Scientist: The surface our binder covers combines a short helix, neighbouring strands and several loops. It belongs to the NADH:ubiquinone oxidoreductase intermediate-associated protein 30 domain-containing protein from Nonlabens ponticola.

The target sequence is: MILPLDFRNYKITPIEILFEENQREFEWTAITDKIAGGLSKADLIQHEEYLEMSGHIKKSGILRWAALRSKRKIQDLSNYNFIEIRLRTDGQPFEFQMEYKEGWQDEKLSVTIDLVKDHWTTWHVDMDDLKLFNMQEGYMTRRPKDEFKETILRYNFLHLRDESSDFKLDIEYIKFH

The starting 63-residue minibinder is: MADFNLEKYSTEELQRMAANTGEDAPEYGGYSIEDVMDFFGAKNEEELKKFRKRIKEVLKRRR

Predicted structure:
Amino acid sequence: MILPLDFRNYKITPIEILFEENQREFEWTAITDKIAGGLSKADLIQHEEYLEMSGHIKKSGILRWAALRSKRKIQDLSNYNFIEIRLRTDGQPFEFQMEYKEGWQDEKLSVTIDLVKDHWTTWHVDMDDLKLFNMQEGYMTRRPKDEFKETILRYNFLHLRDESSDFKLDIEYIKFH
Amino acid sequence: MADFNLEKYSTEELQRMAANTGEDAPEYGGYSIEDVMDFFGAKNEEELKKFRKRIKEVLKRRR
Repeated sequence: MILPLDFRNYKITPIEILFEENQREFEWTAITDKIAGGLSKADLIQHEEYLEMSGHIKKSGILRWAALRSKRKIQDLSNYNFIEIRLRTDGQPFEFQMEYKEGWQDEKLSVTIDLVKDHWTTWHVDMDDLKLFNMQEGYMTRRPKDEFKETILRYNFLHLRDESSDFKLDIEYIKFH
Repeated sequence: MADFNLEKYSTEELQRMAANTGEDAPEYGGYSIEDVMDFFGAKNEEELKKFRKRIKEVLKRRR
């Protein structure tokens, strides 16, 4: 069957990443600097409507981070303009990141999320406002190329602190429009 | 792996990193071998073994 010509202008369906217990299709891991010789700890708790990551950053030399990281699943996000994330934090900032290279140490498309403590917030960011980040340099001045979004491999929420501290992050969803 | 500057890590961090990437750490600090290889960017166990040797060389120089 030949599709009608008017289908060529059809709006792209939003991509939804849901964290509620019965609709979570992505595999998520709490990973800490412990994998690299650090001392930080993190745990995941699945709630009916959201996923919770909580733990403790314990600074050890230069290692002082924890992250909620998805398993590898390739997506083409090049046709989306906006990111919407529904989350609640303890008031400490997190980096939301999209990985387009395979290595943890590689640069990632990133934005800082800094919310009012203990409030469910719907955070919005323009896809074109994402910047390049790695843990060694922080945010870079080099601009991302549009083709990086064609092969997004993983999503990541990074908690990086200069001092030891407890932390908590609750996530309901990530949506791309 | 090319971007891991091992000299910036403390001796204690390197000791734990070597244990986590070595055959002497069967649970790899609580992570699977696949997760460890993925984190360090090792394509196979041989690359991870070579990385461990680099760590041990740095530790030897610090003694």

Colleague: All the structures and binding effects here are predictions, not measurements. Residues are the binder's unless we assign them to the target.

Scientist: Glu13, in helix 1, lies against target Ser60 and hydrogen-bonds to the backbone of target Gly61, Ile62 and Leu63. What does Glu13Asn do to binding?

Colleague: It strengthens predicted binding, giving the best design so far. Asn13 hydrogen-bonds to target Ser60 and the target Gly37 backbone, and still touches target Leu63. The shorter, neutral amide probably suits bridging these two loops.

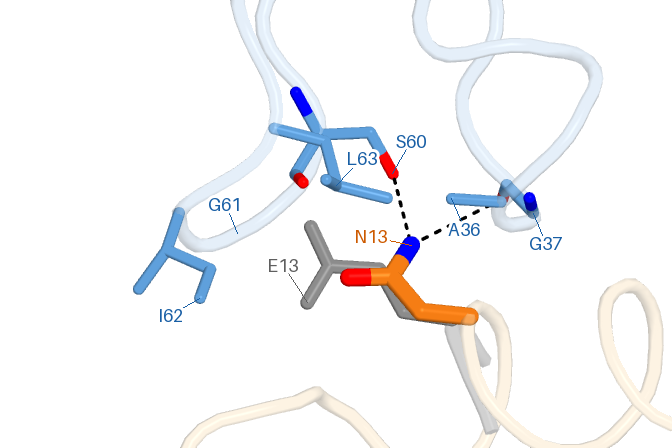
Glu13Asn is shown with the old side chain gray, the new one orange, and target residues including Gly37, Ser60 and Leu63 blue. Only one of the repeated predictions is pictured each time, with dashes for its possible hydrogen bonds; the text follows the consensus of the predictions, so the two can differ.

Scientist: Loop residue Asp3 grazes target Gln105. Is complex formation favoured or disfavoured by Asp3Asn?

Colleague: Neither, in the prediction, so Asp3 stays. Asn3 only brushes target Gln105 and Asp106, probably too lightly to matter.

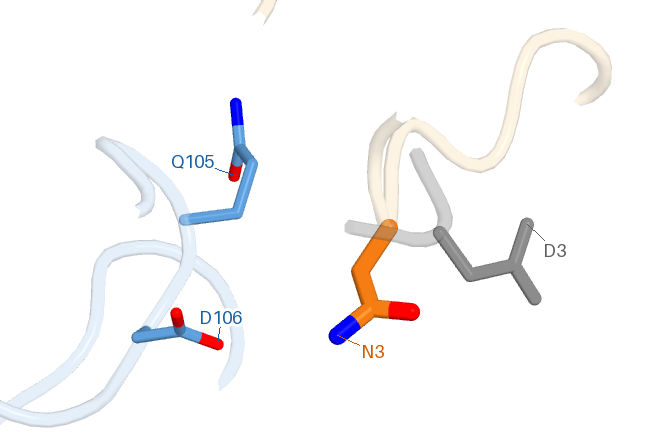
Asp3Asn appears with target Gln105 and Asp106.

Scientist: Phe39, in helix 3, rests against target Ile35, Ala36, Trp65 and Trp104. Which binds more tightly, the Phe39Leu mutant or the best design so far?

Colleague: The best design so far is predicted to. Leu39 keeps target Ile35 and Trp104 but loses the other two, suggesting it is too small for this hydrophobic patch.

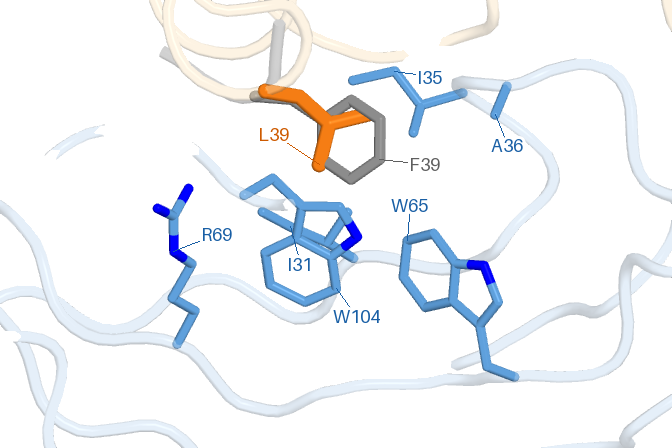
Phe39Leu is shown with target Ile35, Ala36, Trp65 and Trp104.

Scientist: Its neighbour Asp38 forms a salt bridge with target Arg154. What does Asp38Arg do?

Colleague: It weakens predicted binding. Arg38 puts a positive charge beside target Arg154, presumably turning attraction into repulsion.

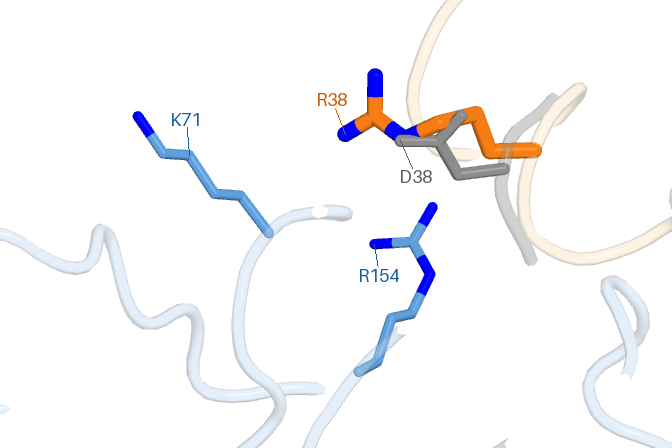
Asp38Arg appears with target Lys71 and Arg154.

Scientist: Loop residue Tyr9 leans on target Ile62 and Leu63. Does Tyr9Val favour or disfavour the complex?

Colleague: It strongly disfavours the modelled complex. Val9 merely skims target Ile62, and Asn13 loses its bond to target Gly37. Valine seems too short to cover the hydrophobic pair.

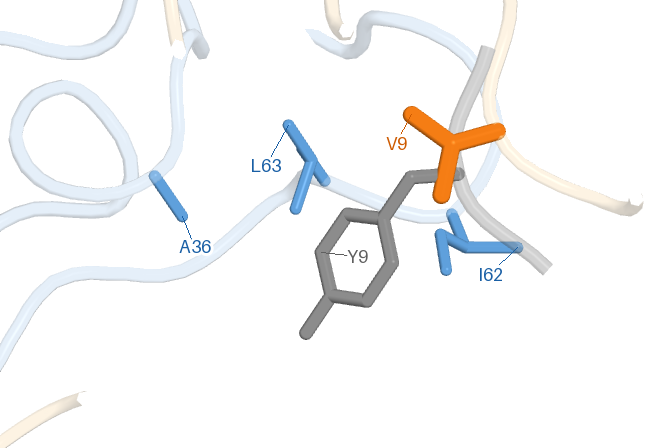
Tyr9Val is shown with target Ile62 and Leu63.

Scientist: Take Tyr9Trp, Asn13Leu and Arg16Gln together. Tyr9 covers that pair and Asn13 bridges the loops, while Arg16, in helix 1, touches target Leu39 and hydrogen-bonds to the target Gly37 backbone. Which binds more tightly, this mutant or the best design so far?

Colleague: The best design so far, by a wide predicted margin. The mutant shifts position: Trp9 meets target Gln105, Leu13 covers target Ile62 and Leu63, and Gln16 bonds to target Ser60. Losing the bonds to target Gly37 may hurt, but no single replacement can be blamed.

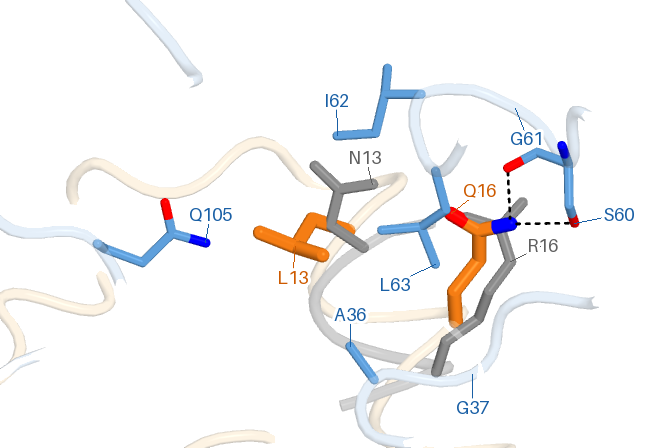
Arg16Gln and Asn13Leu appear with target Gly37, Ser60, Ile62 and Leu63, the old binder superimposed on the new pose.

Scientist: What does Arg16Tyr do, given the arginine's contacts with target Gly37 and Leu39?

Colleague: It greatly weakens predicted binding. Tyr16 lies against target Ala36 and Gly37, without the backbone hydrogen bond or target Leu39. The ring apparently cannot replace a long, flexible hydrogen-bond donor.

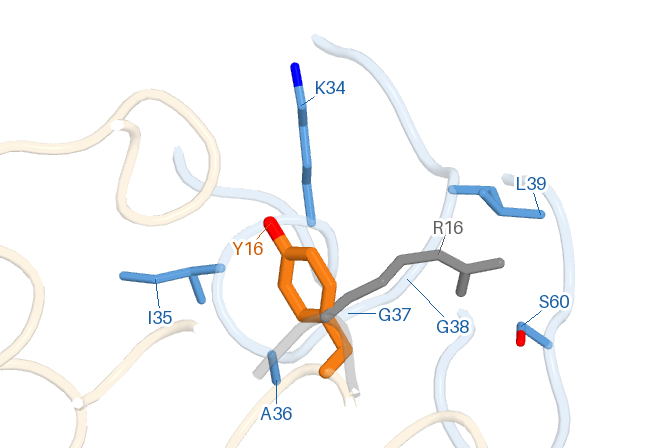
Arg16Tyr is shown with target Ala36, Gly37 and Leu39.

Scientist: Loop residue Lys8 lightly brushes target Ile62 and Gln136. Is the complex favoured or disfavoured by Lys8Phe?

Colleague: Neither, as computed, so Lys8 stays. Phe8 settles against target Gln136, a contact that seems to add little.

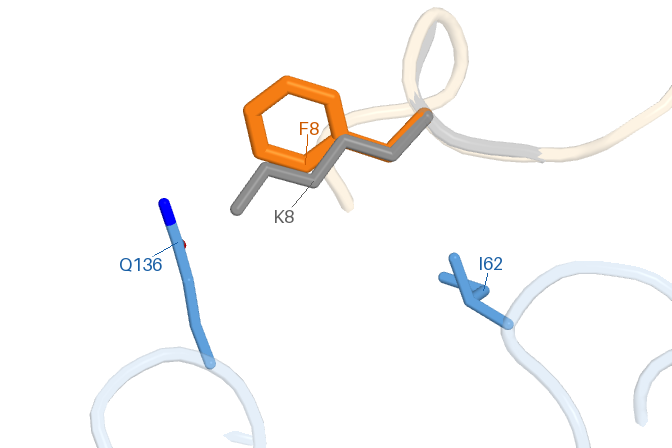
Lys8Phe appears with target Ile62 and Gln136.

Scientist: Ala2, also in a loop, just reaches target Gln105 and Asp106. Compare Ala2Tyr with the best design so far: which binds more tightly?

Colleague: The mutant is predicted to, and Tyr2 is carried forward alongside Asn13. It lies against target Glu102 and Gly103, plausibly extending the interface. Elsewhere, Phe39 gains target Ile31 and several hydrogen bonds rearrange, which may contribute.

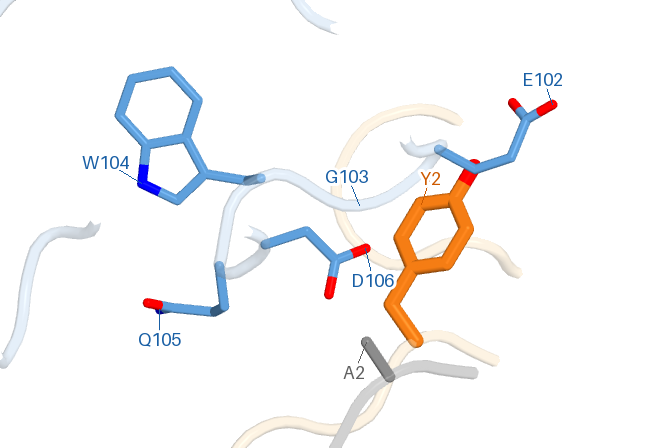
Ala2Tyr is shown with target Glu102, Gly103, Gln105 and Asp106.

Scientist: Asn20, in helix 1, hydrogen-bonds to the target Lys34 backbone. What does Asn20Ser do?

Colleague: Nothing notable; predicted binding holds steady and Asn20 stays. Ser20 bonds to the target Ile35 backbone instead, apparently an even trade.

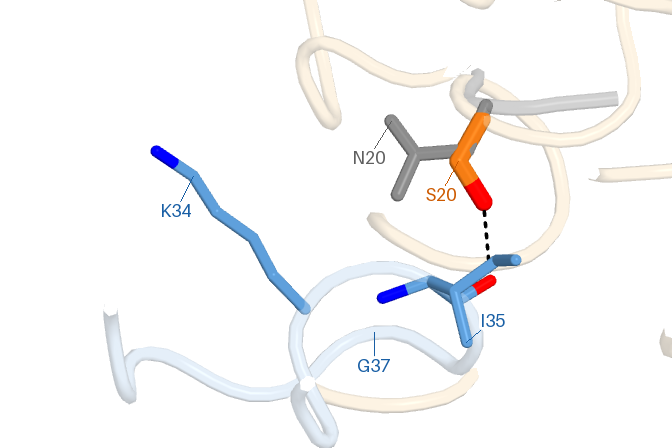
Asn20Ser appears with target Lys34 and Ile35.

Scientist: Neighbouring Ala19 has no lasting contact with the target. Does Ala19Leu favour or disfavour the complex?

Colleague: Neither, in the model, so it isn't kept. Leu19 also finds no stable partner, which probably explains why.

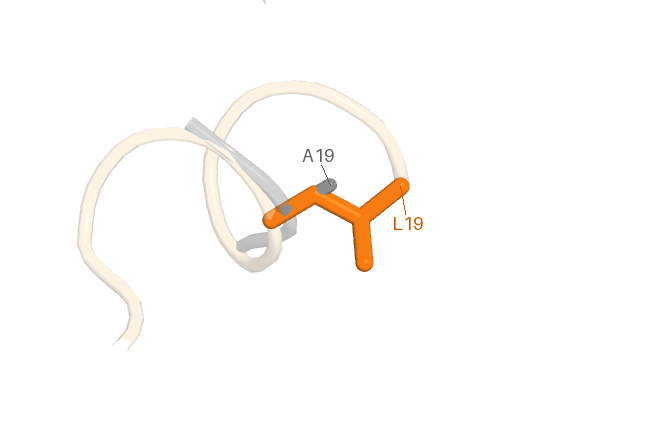
Ala19Leu is shown with no target residue close enough to draw.

Scientist: Asn13 bonds to target Gly37 and Ser60 and touches target Leu63. Which binds more tightly, Asn13Arg or the best design so far?

Colleague: The prediction favours the best design so far. Arg13 bonds to the target Ala36 backbone instead, and Tyr9 loses its hold on target Ile62 and Leu63. The longer side chain may crowd this site.

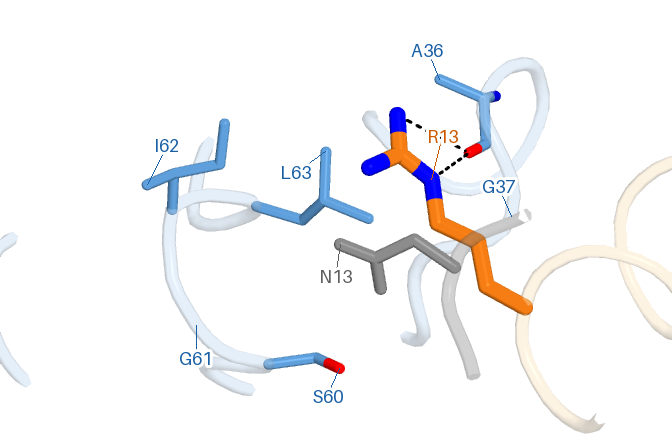
Asn13Arg appears with target Ala36, Gly37, Ser60 and Leu63.

Scientist: With Tyr2 present, Asp3 still grazes target Gln105. What does Asp3Asn do now?

Colleague: Predicted binding holds steady, and Asp3 remains. Asn3 makes the same glancing contact, so the charge seems unimportant.

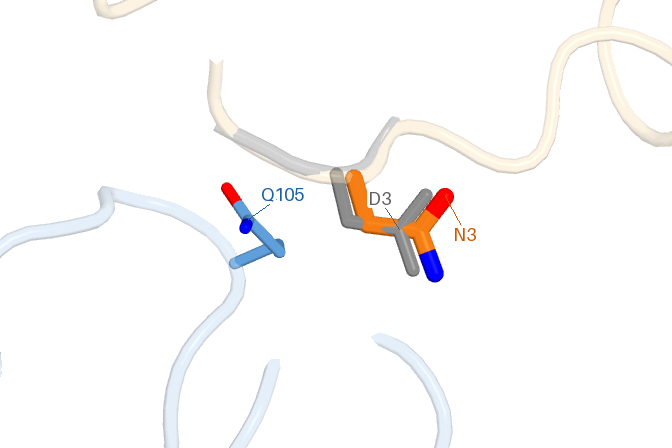
Asp3Asn is shown with target Gln105.

Scientist: Combine Asp3Asn, Ser10Thr and Asn20Ser. Asp3 skims target Gln105, loop residue Ser10 has no regular partner, and Asn20 bonds to target Lys34. Is the complex favoured or disfavoured?

Colleague: Neither, as modelled, so none is adopted. Asn3 and Thr10 only brush target Gln105 and Gly61, respectively. Ser20 bonds to the target Ile35 backbone, and Tyr31 loses a bond to target Thr32, apparently at little net cost.

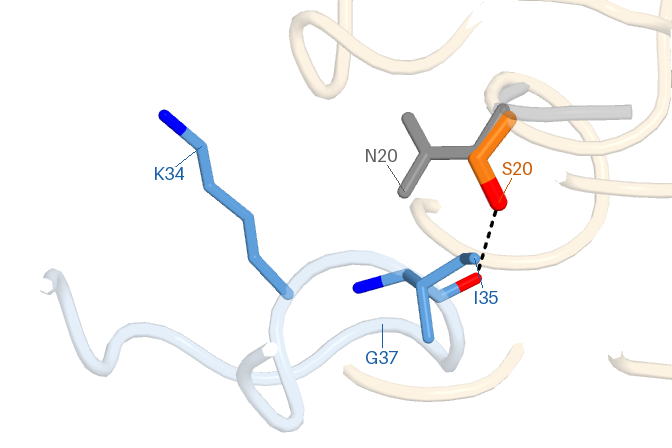
Asn20Ser is drawn with target Lys34, Ile35 and Gly37.

Scientist: Consider Lys8Ser, Arg16Met and Glu27Tyr. Lys8 grazes target Ile62 and Gln136, Arg16 engages target Gly37, Leu39 and now Ser60, and Glu27, in helix 2, has no persistent contact. Does this mutant or the best design so far bind more tightly?

Colleague: The best design so far is expected to. Ser8 skims target Ile62, Tyr27 finds no partner, and Met16 touches target Gly37 without hydrogen bonding. Asn13 also loses its bond to the target Ser60 backbone, and Phe40 loses target Ala36. Removing the arginine is a plausible cause, though not isolated here.

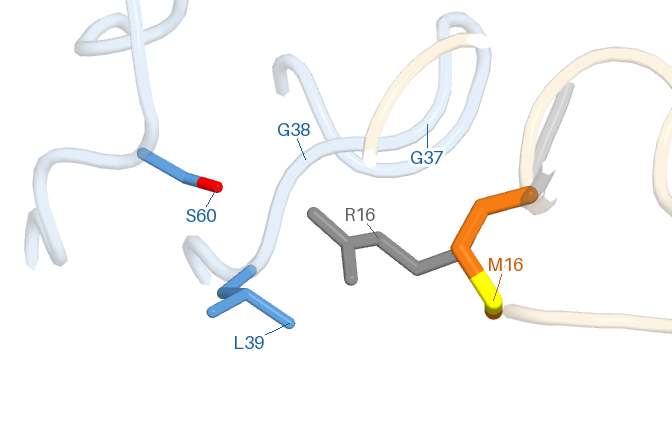
Arg16Met appears with target Gly37, Leu39 and Ser60.

Scientist: Asn20 bonds to target Lys34, Gly29 in helix 2 grazes that lysine, and Asp35 in helix 3 forms a salt bridge with target Lys71. What do Asn20Ser, Gly29Thr and Asp35Ile do together?

Colleague: They strengthen predicted binding and are all kept. Ser20 touches target Ile35 and bonds to its backbone, while binder Thr29 rests against target Lys34. Binder Ile35 gives up the salt bridge and only brushes target Thr29 and Ile35. Tyr31 trades a bond to target Thr32 for one to the target Ala30 backbone, and Phe40 gains target Ile35. A closer fit around the short helix may explain it. Asn20Ser alone is neutral, and the other contributions can't be separated.

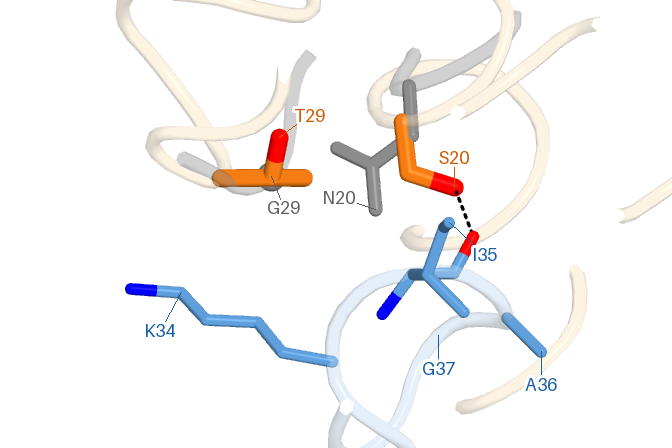
Asn20Ser and Gly29Thr are shown with target Lys34 and Ile35.

Scientist: Phe39 now contacts target Ile31, Ile35, Trp65 and Trp104. Is the complex favoured or disfavoured by Phe39Ile?

Colleague: Disfavoured, in the prediction. Ile39 keeps the others but, like leucine, misses target Trp65, again suggesting the ring's reach matters. Tyr2 also loses target Glu102, and a new salt bridge from Asp38 to target Arg69 apparently doesn't compensate.

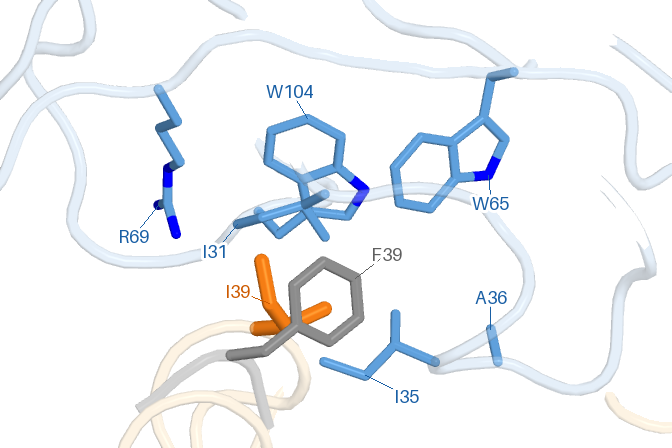
Phe39Ile appears with target Ile31, Ile35, Trp65 and Trp104.

Scientist: Which design is best overall?

Colleague: The one carrying Ala2Tyr, Glu13Asn, Asn20Ser, Gly29Thr and Asp35Ile. It is predicted to bind far better than the start, with a confidently modelled interface.

Its sequence is: MYDFNLEKYSTENLQRMAASTGEDAPEYTGYSIEIVMDFFGAKNEEELKKFRKRIKEVLKRRR

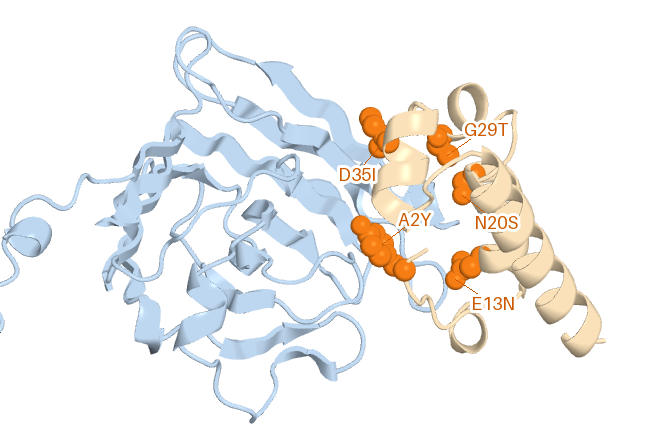
The final complex shows the target pale blue and the binder pale orange, with side chains that differ from the start as orange spheres.

Scientist: So what does this target want from a binder?

Colleague: The predictions favour aromatic rings at three places: Tyr9 on target Ile62 and Leu63, Phe39 reaching target Trp65, and Tyr2 on target Glu102 and Gly103. They favour hydrogen bonds to target Gly37 and Ser60 from a compact Asn13 and a long Arg16, and an acidic residue at 38 facing target Arg154. Binder Ser20, Thr29 and Ile35 help as a set, while the replacements tried at 3, 8, 10 and 19 show no clear effect of their own. The predictions argue against smaller aliphatic side chains at 9 or 39, arginine at 13 or 38, and giving up Arg16.